The target is a DUF1844 domain-containing protein from bacteria.

Target sequence: MDAKEEVLNREKESEENSKKRESENQIPPLKMSFSLFISSLGMQALMHLGEIVNPLTNKKEQDLKQAKQTIDILEILEQKTKGNLDKDEEQMLKNLLYEVMMKYVEKNK

Starting nanobody, numbered sequentially: QVQLQESGGGLVQAGGSLRLSCAVSGITFSSARLYWYRQAPGKQRELVAIISIVGKEFYADSAKGRFTISRDNTKNTVYLQMDNLKPEDTAVYYCNAYFGGTDYWGQGTQVTVSS

The predicted pose of the binder on its target:
Amino acid sequence: MDAKEEVLNREKESEENSKKRESENQIPPLKMSFSLFISSLGMQALMHLGEIVNPLTNKKEQDLKQAKQTIDILEILEQKTKGNLDKDEEQMLKNLLYEVMMKYVEKNK
Amino acid sequence: QVQLQESGGGLVQAGGSLRLSCAVSGITFSSARLYWYRQAPGKQRELVAIISIVGKEFYADSAKGRFTISRDNTKNTVYLQMDNLKPEDTAVYYCNAYFGGTDYWGQGTQVTVSS
Repeated sequence: MDAKEEVLNREKESEENSKKRESENQIPPLKMSFSLFISSLGMQALMHLGEIVNPLTNKKEQDLKQAKQTIDILEILEQKTKGNLDKDEEQMLKNLLYEVMMKYVEKNK
Repeated sequence: QVQLQESGGGLVQAGGSLRLSCAVSGITFSSARLYWYRQAPGKQRELVAIISIVGKEFYADSAKGRFTISRDNTKNTVYLQMDNLKPEDTAVYYCNAYFGGTDYWGQGTQVTVSS
């Protein structure tokens, strides 16, 4: 390889490595918001109700005891945040609780 | 010590009504989620109704439109109003309170619906 080609390859690799590192460094940190937090709890409840796949087993599995526990957490949050949520947060929590509780009724046949 | 005591069961003609009560002591009732279950002979226990800590009501399909769950936090009592009763509603009805991660059960009350 001549020296010019080697320098160009090294610059190309350096630029690619910088772009790759810059892209990895620009992965935004996960912002925890109340909406994200209750969404994650809602998904956890749905997973325990067998409505979504458990990523560890790659199967839909039911654990009604754990579902009940997660629903309890959501209800405690509803009580403790009363009067302190914006309109979107309040509506989201209400809808989520309604959905998971109705699924709990359906699965407790 | 936690106690749940059901009452109001009995024998009733089809089409009739009964009101079940469950008095609860030994827990903070206003922080408990309350349930009614029933179990007919030879069958698995089934959920009938739920009332949440904030008073939201949820019903199994077999109960919708006929049964009403309610709670009175001043009397530490949960109720099940059962209307238009059918012979298939014959069962032992159980009160359940979910509080502090634990389920507490009553002894049950017999409801018998004759044709």

Everything said here about structures and binding comes from computed predictions, not measurements.

## Mutant 1: F58->K

The binder's F58, in CDR2, rests against the target's Y98, M101 and M102. Is there any binding benefit from F58->K over the reference, the best design so far and for now the starting one?

None; it is a predicted liability. No reliable binding pose emerges, probably because a charged lysine suits this greasy patch poorly.

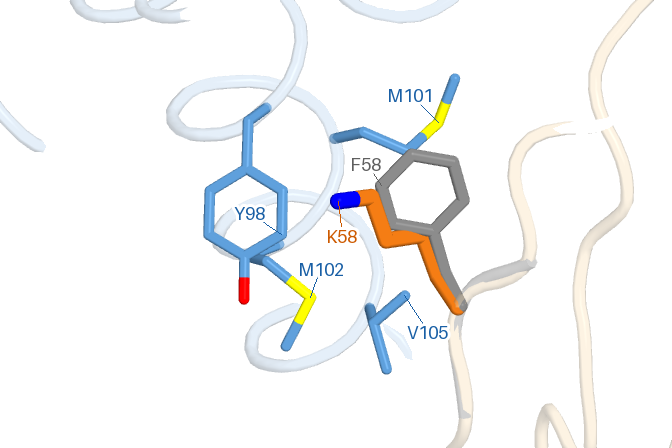
F58->K on the reference pose near target Y98, M101 and M102, with the old side chain gray, the new one orange and target residues blue. In every panel, a dashed line is a polar contact in that particular model; the text counts only contacts that most of the models share.

## Mutant 2: V54->H

The binder's V54, in CDR2, grazes the target's E78 and Q79. Does V54->H leave the target bound more firmly than the reference does?

No, less firmly, the prediction says. The binder's placement becomes uncertain; perhaps the ring is too bulky here.

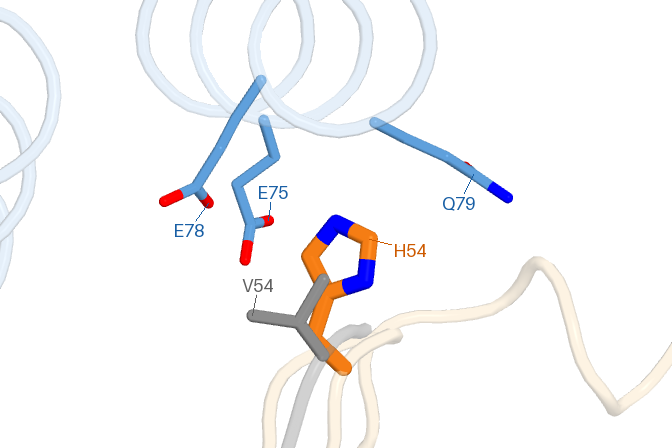
V54->H beside target E75, E78 and Q79.

## Mutant 3: N96->W

The binder's N96, in CDR3, only brushes the target's K68. Does N96->W favour or disfavour binding?

It disfavours predicted binding, and no dependable pose is found. Slight contact need not mean spare room, and tryptophan may crowd the site.

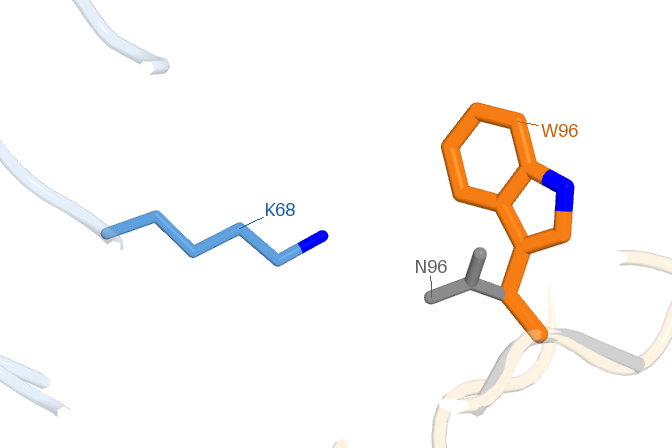
N96->W on the reference pose near target K68.

## Mutant 4: D103->Y

The binder's D103, in CDR3, forms a salt bridge with the target's K68. If the D103->Y mutant were built, would it beat the reference?

Probably not; it is predicted to fall short. Its docking is unresolved, plausibly because tyrosine adds bulk and cannot pair charges with K68.

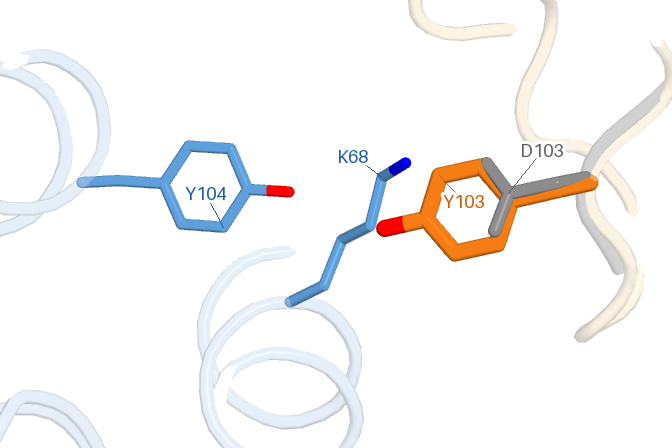
D103->Y on the reference pose near target K68 and Y104.

## Mutant 5: I53->K and F58->Y

In the binder's CDR2, I53 touches the target's E75 and Q79, with a backbone hydrogen bond to E75, while F58 covers the target's Y98, M101 and M102. Is there any benefit from I53->K with F58->Y?

Yes, a predicted benefit, and this becomes the reference. K53 trades the old contacts for a salt bridge with the target's D72, while Y58 keeps the same partners. The new charge pair may help, but this mutant alone cannot separate the substitutions.

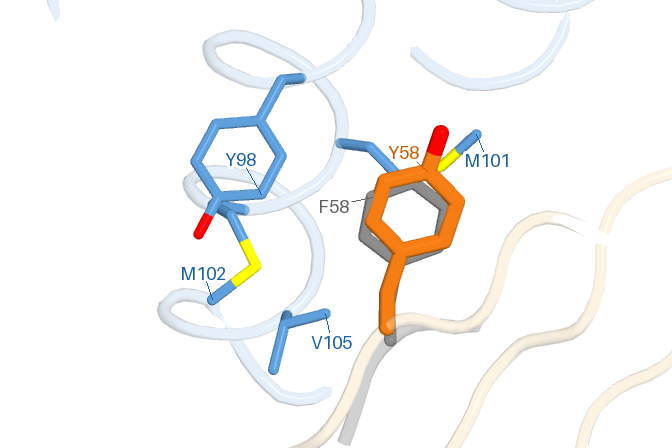
F58->Y beside target Y98, M101 and M102.

## Mutant 6: N96->R

The binder's N96 still makes only glancing contact with the target's K68. Does N96->R hold the target more firmly?

No, far less firmly in the prediction, which settles on no trustworthy pose. Like tryptophan, arginine may be too large, and it also brings positive charge toward K68.

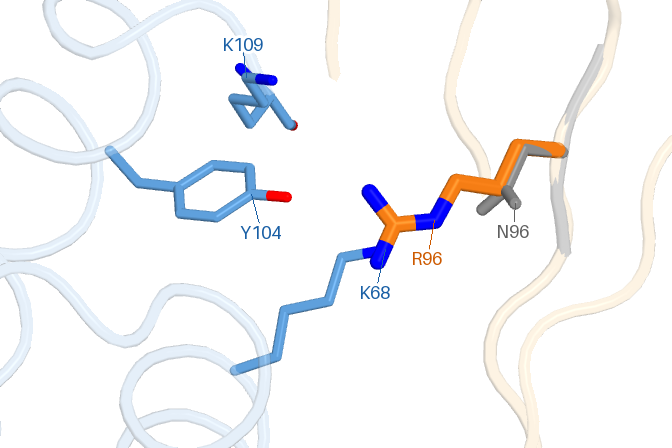
N96->R on the reference pose near target K68, Y104 and K109.

## Mutant 7: Y58->F

The binder's Y58 lies against the target's Y98, M101 and M102. Does reverting it, Y58->F, favour or disfavour binding?

It is predicted to do neither, so Y58 stays. F58 keeps those partners, while the binder's R33 gains contact with the target's I71, and its K53 touches the target's E75 and bonds to it through the backbone. Since this mutant differs from the start only by I53->K, the lysine appears to explain the earlier gain.

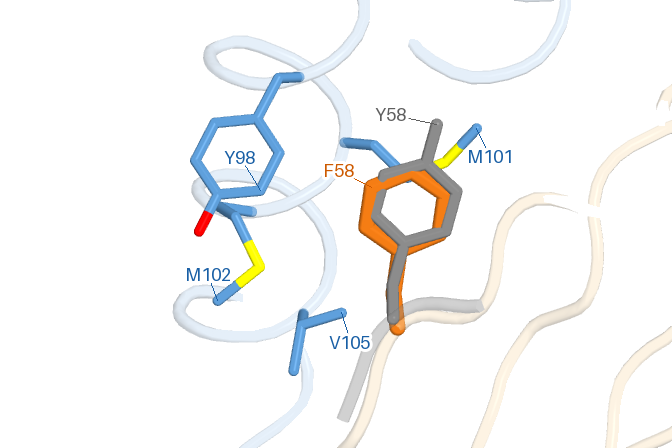
Y58->F beside target Y98, M101 and M102.

## Mutant 8: K53->F

The binder's K53 pairs with the target's D72. Would a K53->F mutant outdo the reference?

Probably not; it is expected to bind less well. F53 leans on the target's E75 and I76, but the salt bridge is gone, and the binder's I50 loses the target's V105. This acidic stretch seems to prefer a positive charge to either isoleucine or phenylalanine.

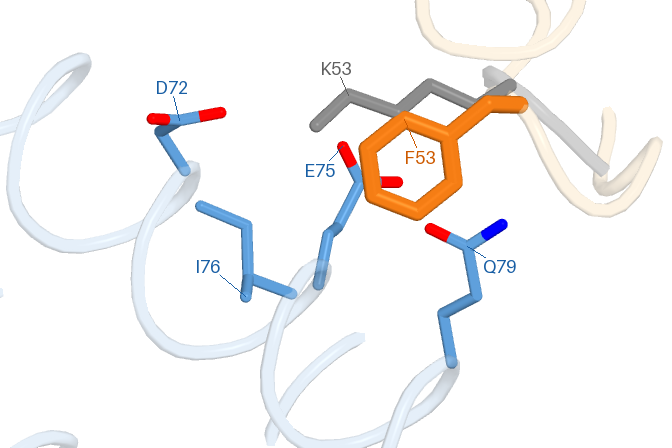
K53->F beside target D72, E75 and I76.

## Mutant 9: Y98->A

The binder's own Y98, in CDR3, presses against the target's K68 and D72. Does Y98->A bring any benefit?

None; the model makes it a liability. Alanine scarcely reaches K68. The binder's N96 gains a hydrogen bond to that lysine, apparently too little to replace the ring's broad contact.

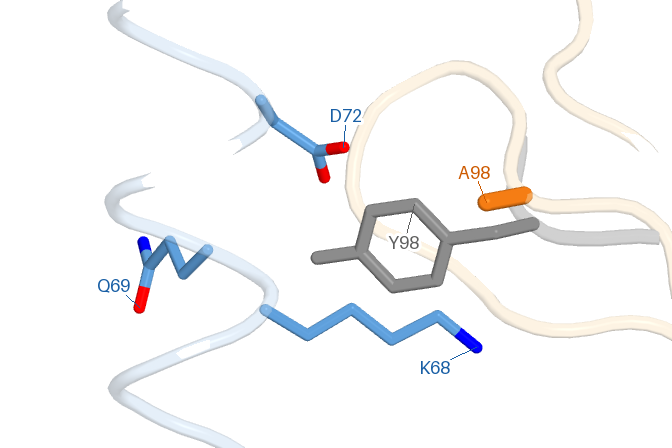
Binder Y98->A beside target K68, Q69 and D72.

## Mutant 10: D103->E

The binder's D103 is salt-bridged to the target's K68. Does D103->E give a firmer hold?

No, the predicted hold is weaker. E103 keeps the bridge and also lies against K68, so the contacts do not explain the loss. The longer side chain may cost more to hold in place.

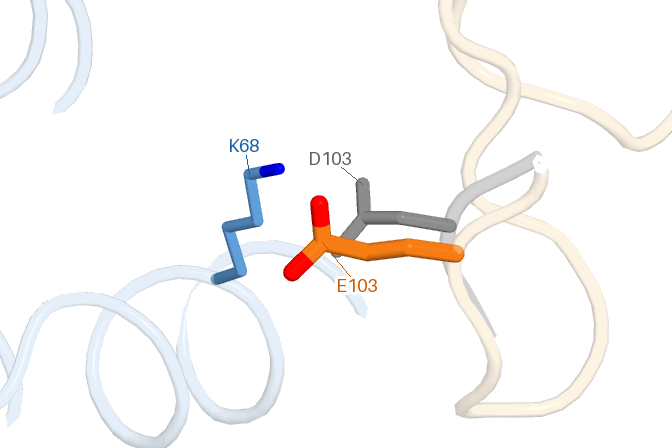
D103->E beside target K68.

## Mutant 11: V54->N

In this reference, the binder's V54 sits against the target's Q79. Does V54->N help or hinder binding?

Neither, according to the prediction, and V54 stays. N54 exchanges that contact for a hydrogen bond to the target's E78, seemingly an even trade. Asparagine is smaller than histidine, which may be why it is tolerated.

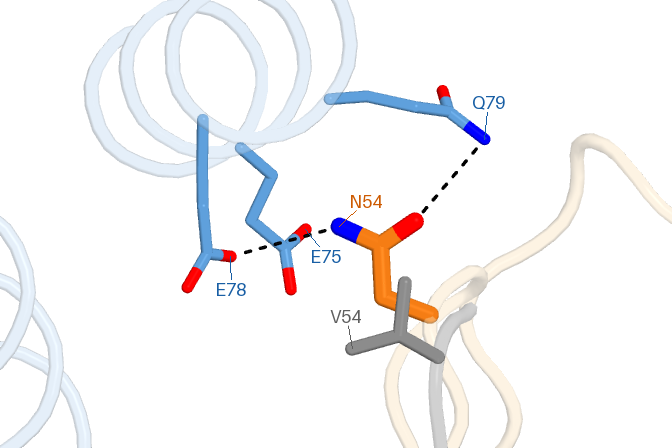
V54->N beside target E75, E78 and Q79.

## Mutant 12: D103->Y

The binder's D103 still pairs with the target's K68. Would D103->Y beat the reference now that K53 and Y58 are present?

Probably not; it is predicted to fall far short, again without a credible pose. Taken with the glutamate result, this suggests that both aspartate's charge and its compactness matter.

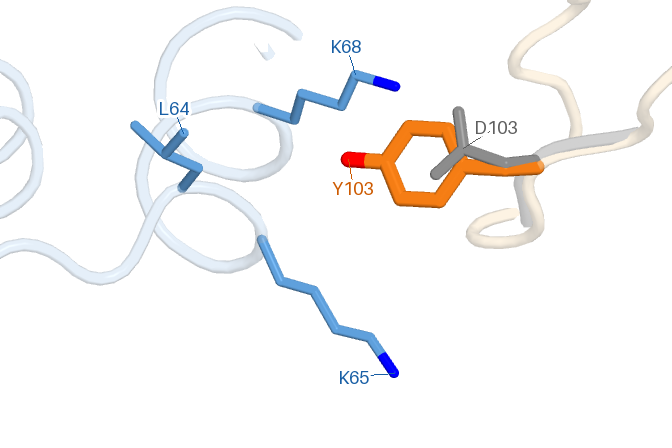
D103->Y on the reference pose near target L64, K65 and K68.

## Mutant 13: I50->D

The binder's I50, in CDR2, nestles against the target's M101 and V105. Is anything gained from I50->D?

Nothing; it is a large predicted liability, and the complex cannot be modelled reliably. Aspartate would likely have to shed water against these nonpolar residues with no charge partner in return.

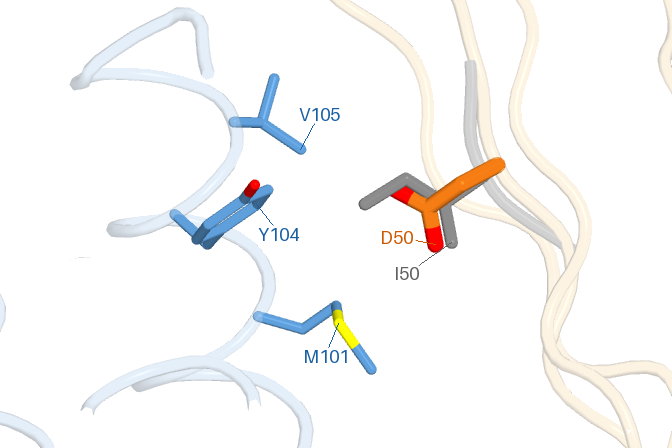
I50->D on the reference pose near target M101, Y104 and V105.

## Mutant 14: Y58->N and Y98->R

The binder's Y58 covers the target's Y98, M101 and M102, and the binder's Y98 meets the target's K68 and D72. Do Y58->N and Y98->R together tighten binding?

No, predicted binding is much weaker, with no clear pose. Both aromatic contacts are removed and arginine may repel K68, but the blame cannot be divided from this mutant.

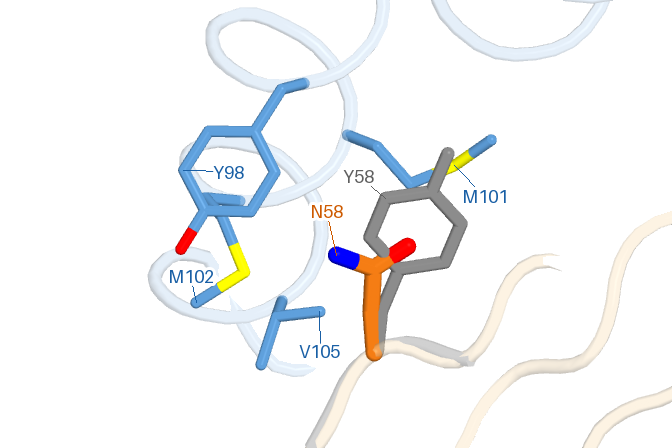
Y58->N on the reference pose near target Y98, M101 and M102.

## Mutant 15: K56->R

The binder's K56, in CDR2, forms a salt bridge with the target's E78. Does K56->R favour or disfavour binding?

It favours predicted binding and is carried into the reference. R56 keeps the bridge and also rests against the target's K94. Arginine's broader contact perhaps outweighs the closeness of those like charges.

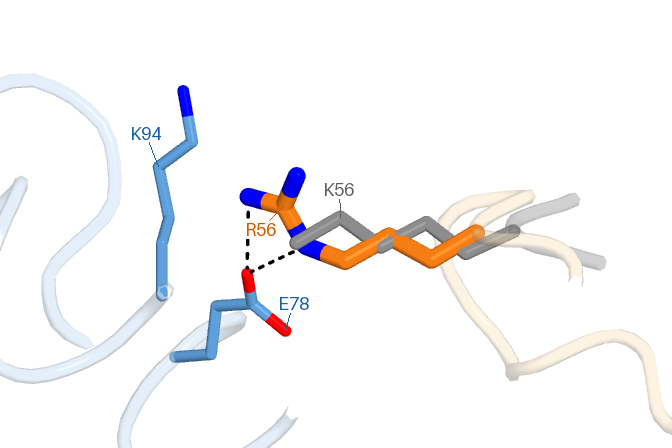
K56->R beside target E78 and K94.

## Mutant 16: R33->D

The binder's R33, in CDR1, makes a salt bridge with the target's E75 and touches its M101. If built, would the R33->D mutant beat the reference?

Most likely, yes, by a large predicted margin, and it becomes the reference. The pose shifts, and D33 pairs with the target's K68 despite the like-charged D72 nearby. The binder's S52 now hydrogen-bonds to the target's E75, and its framework residues Y37 and L47 gain the target's V105 and M102, respectively. L47 leaves the target's Y104 and N108, and the binder's I50 leaves V105. The gain may owe as much to this reseating as to the new charge pair.

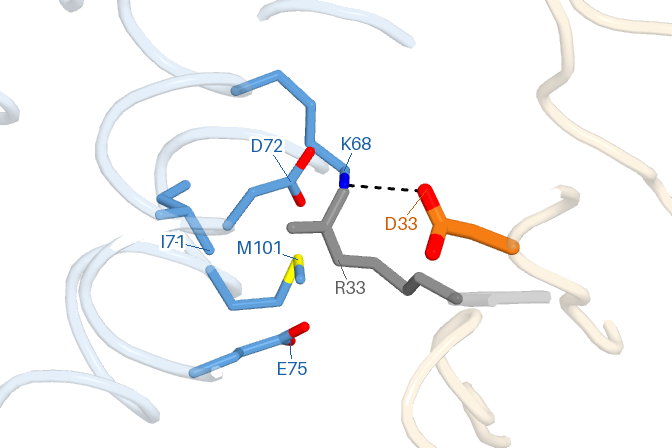
R33->D beside target K68, D72, E75 and M101.

## Mutant 17: Y58->N

The binder's Y58 now hydrogen-bonds to the target's E75 and lies against E75, L97, Y98, M101 and M102. Is there any benefit from Y58->N alone?

None; it is a large predicted liability. N58 still touches the target's Y98, M101 and M102 but loses E75 and L97, and the binder's D103 loses a hydrogen bond to the target's N108. The binder gains contacts from Y35 to M101, R56 to the K94 backbone and K64 to the target's Y98, but these apparently cannot replace an aromatic ring.

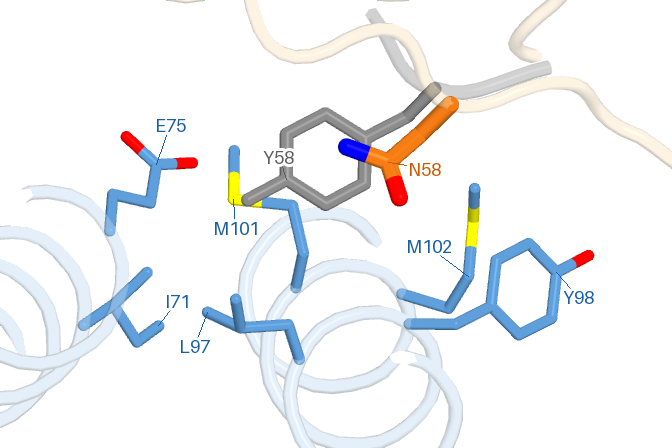
Y58->N beside target E75, L97, Y98, M101 and M102.

## What the target wants

The best design overall is mutant 16, carrying R33->D, I53->K, K56->R and F58->Y. It is predicted to bind far better than the start, with a confidently modelled interface.

Final sequence: QVQLQESGGGLVQAGGSLRLSCAVSGITFSSADLYWYRQAPGKQRELVAIISKVGREYYADSAKGRFTISRDNTKNTVYLQMDNLKPEDTAVYYCNAYFGGTDYWGQGTQVTVSS

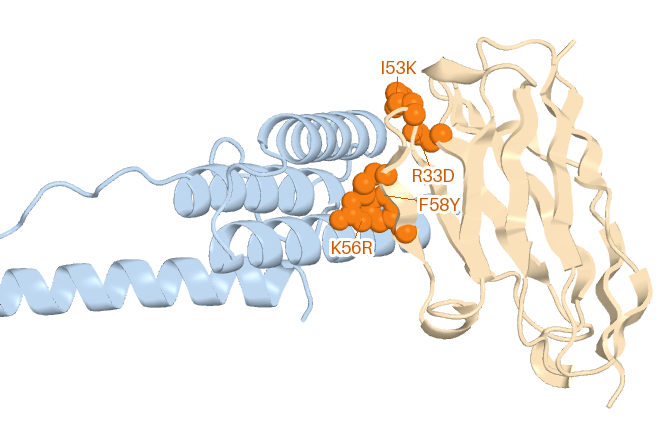
The final complex, with the target pale blue, the binder pale orange and side chains that differ from the start as orange spheres.

The predictions favour nonpolar cover for the target's helical patch of L97, Y98, M101, M102 and V105. That means an aromatic ring at binder position 58 and a hydrophobic residue at 50, supported by framework Y37 and L47. Phenylalanine matches tyrosine at 58 before the pose shifts; afterwards, tyrosine also hydrogen-bonds to the target's E75, as does the binder's S52.

Along the target's charged helix, they favour well-placed opposite charges: binder D33 for K68, K53 for D72 and R56 for E78. They also favour keeping the binder's Y98 against K68, and aspartate at 103, which in the final pose bonds to the target's N108.

The choices to avoid, by these predictions, are aspartate at binder position 50, lysine or asparagine at 58, hydrophobic residues at 53, bulky ones at 54 or 96, alanine at 98, and glutamate or tyrosine at 103.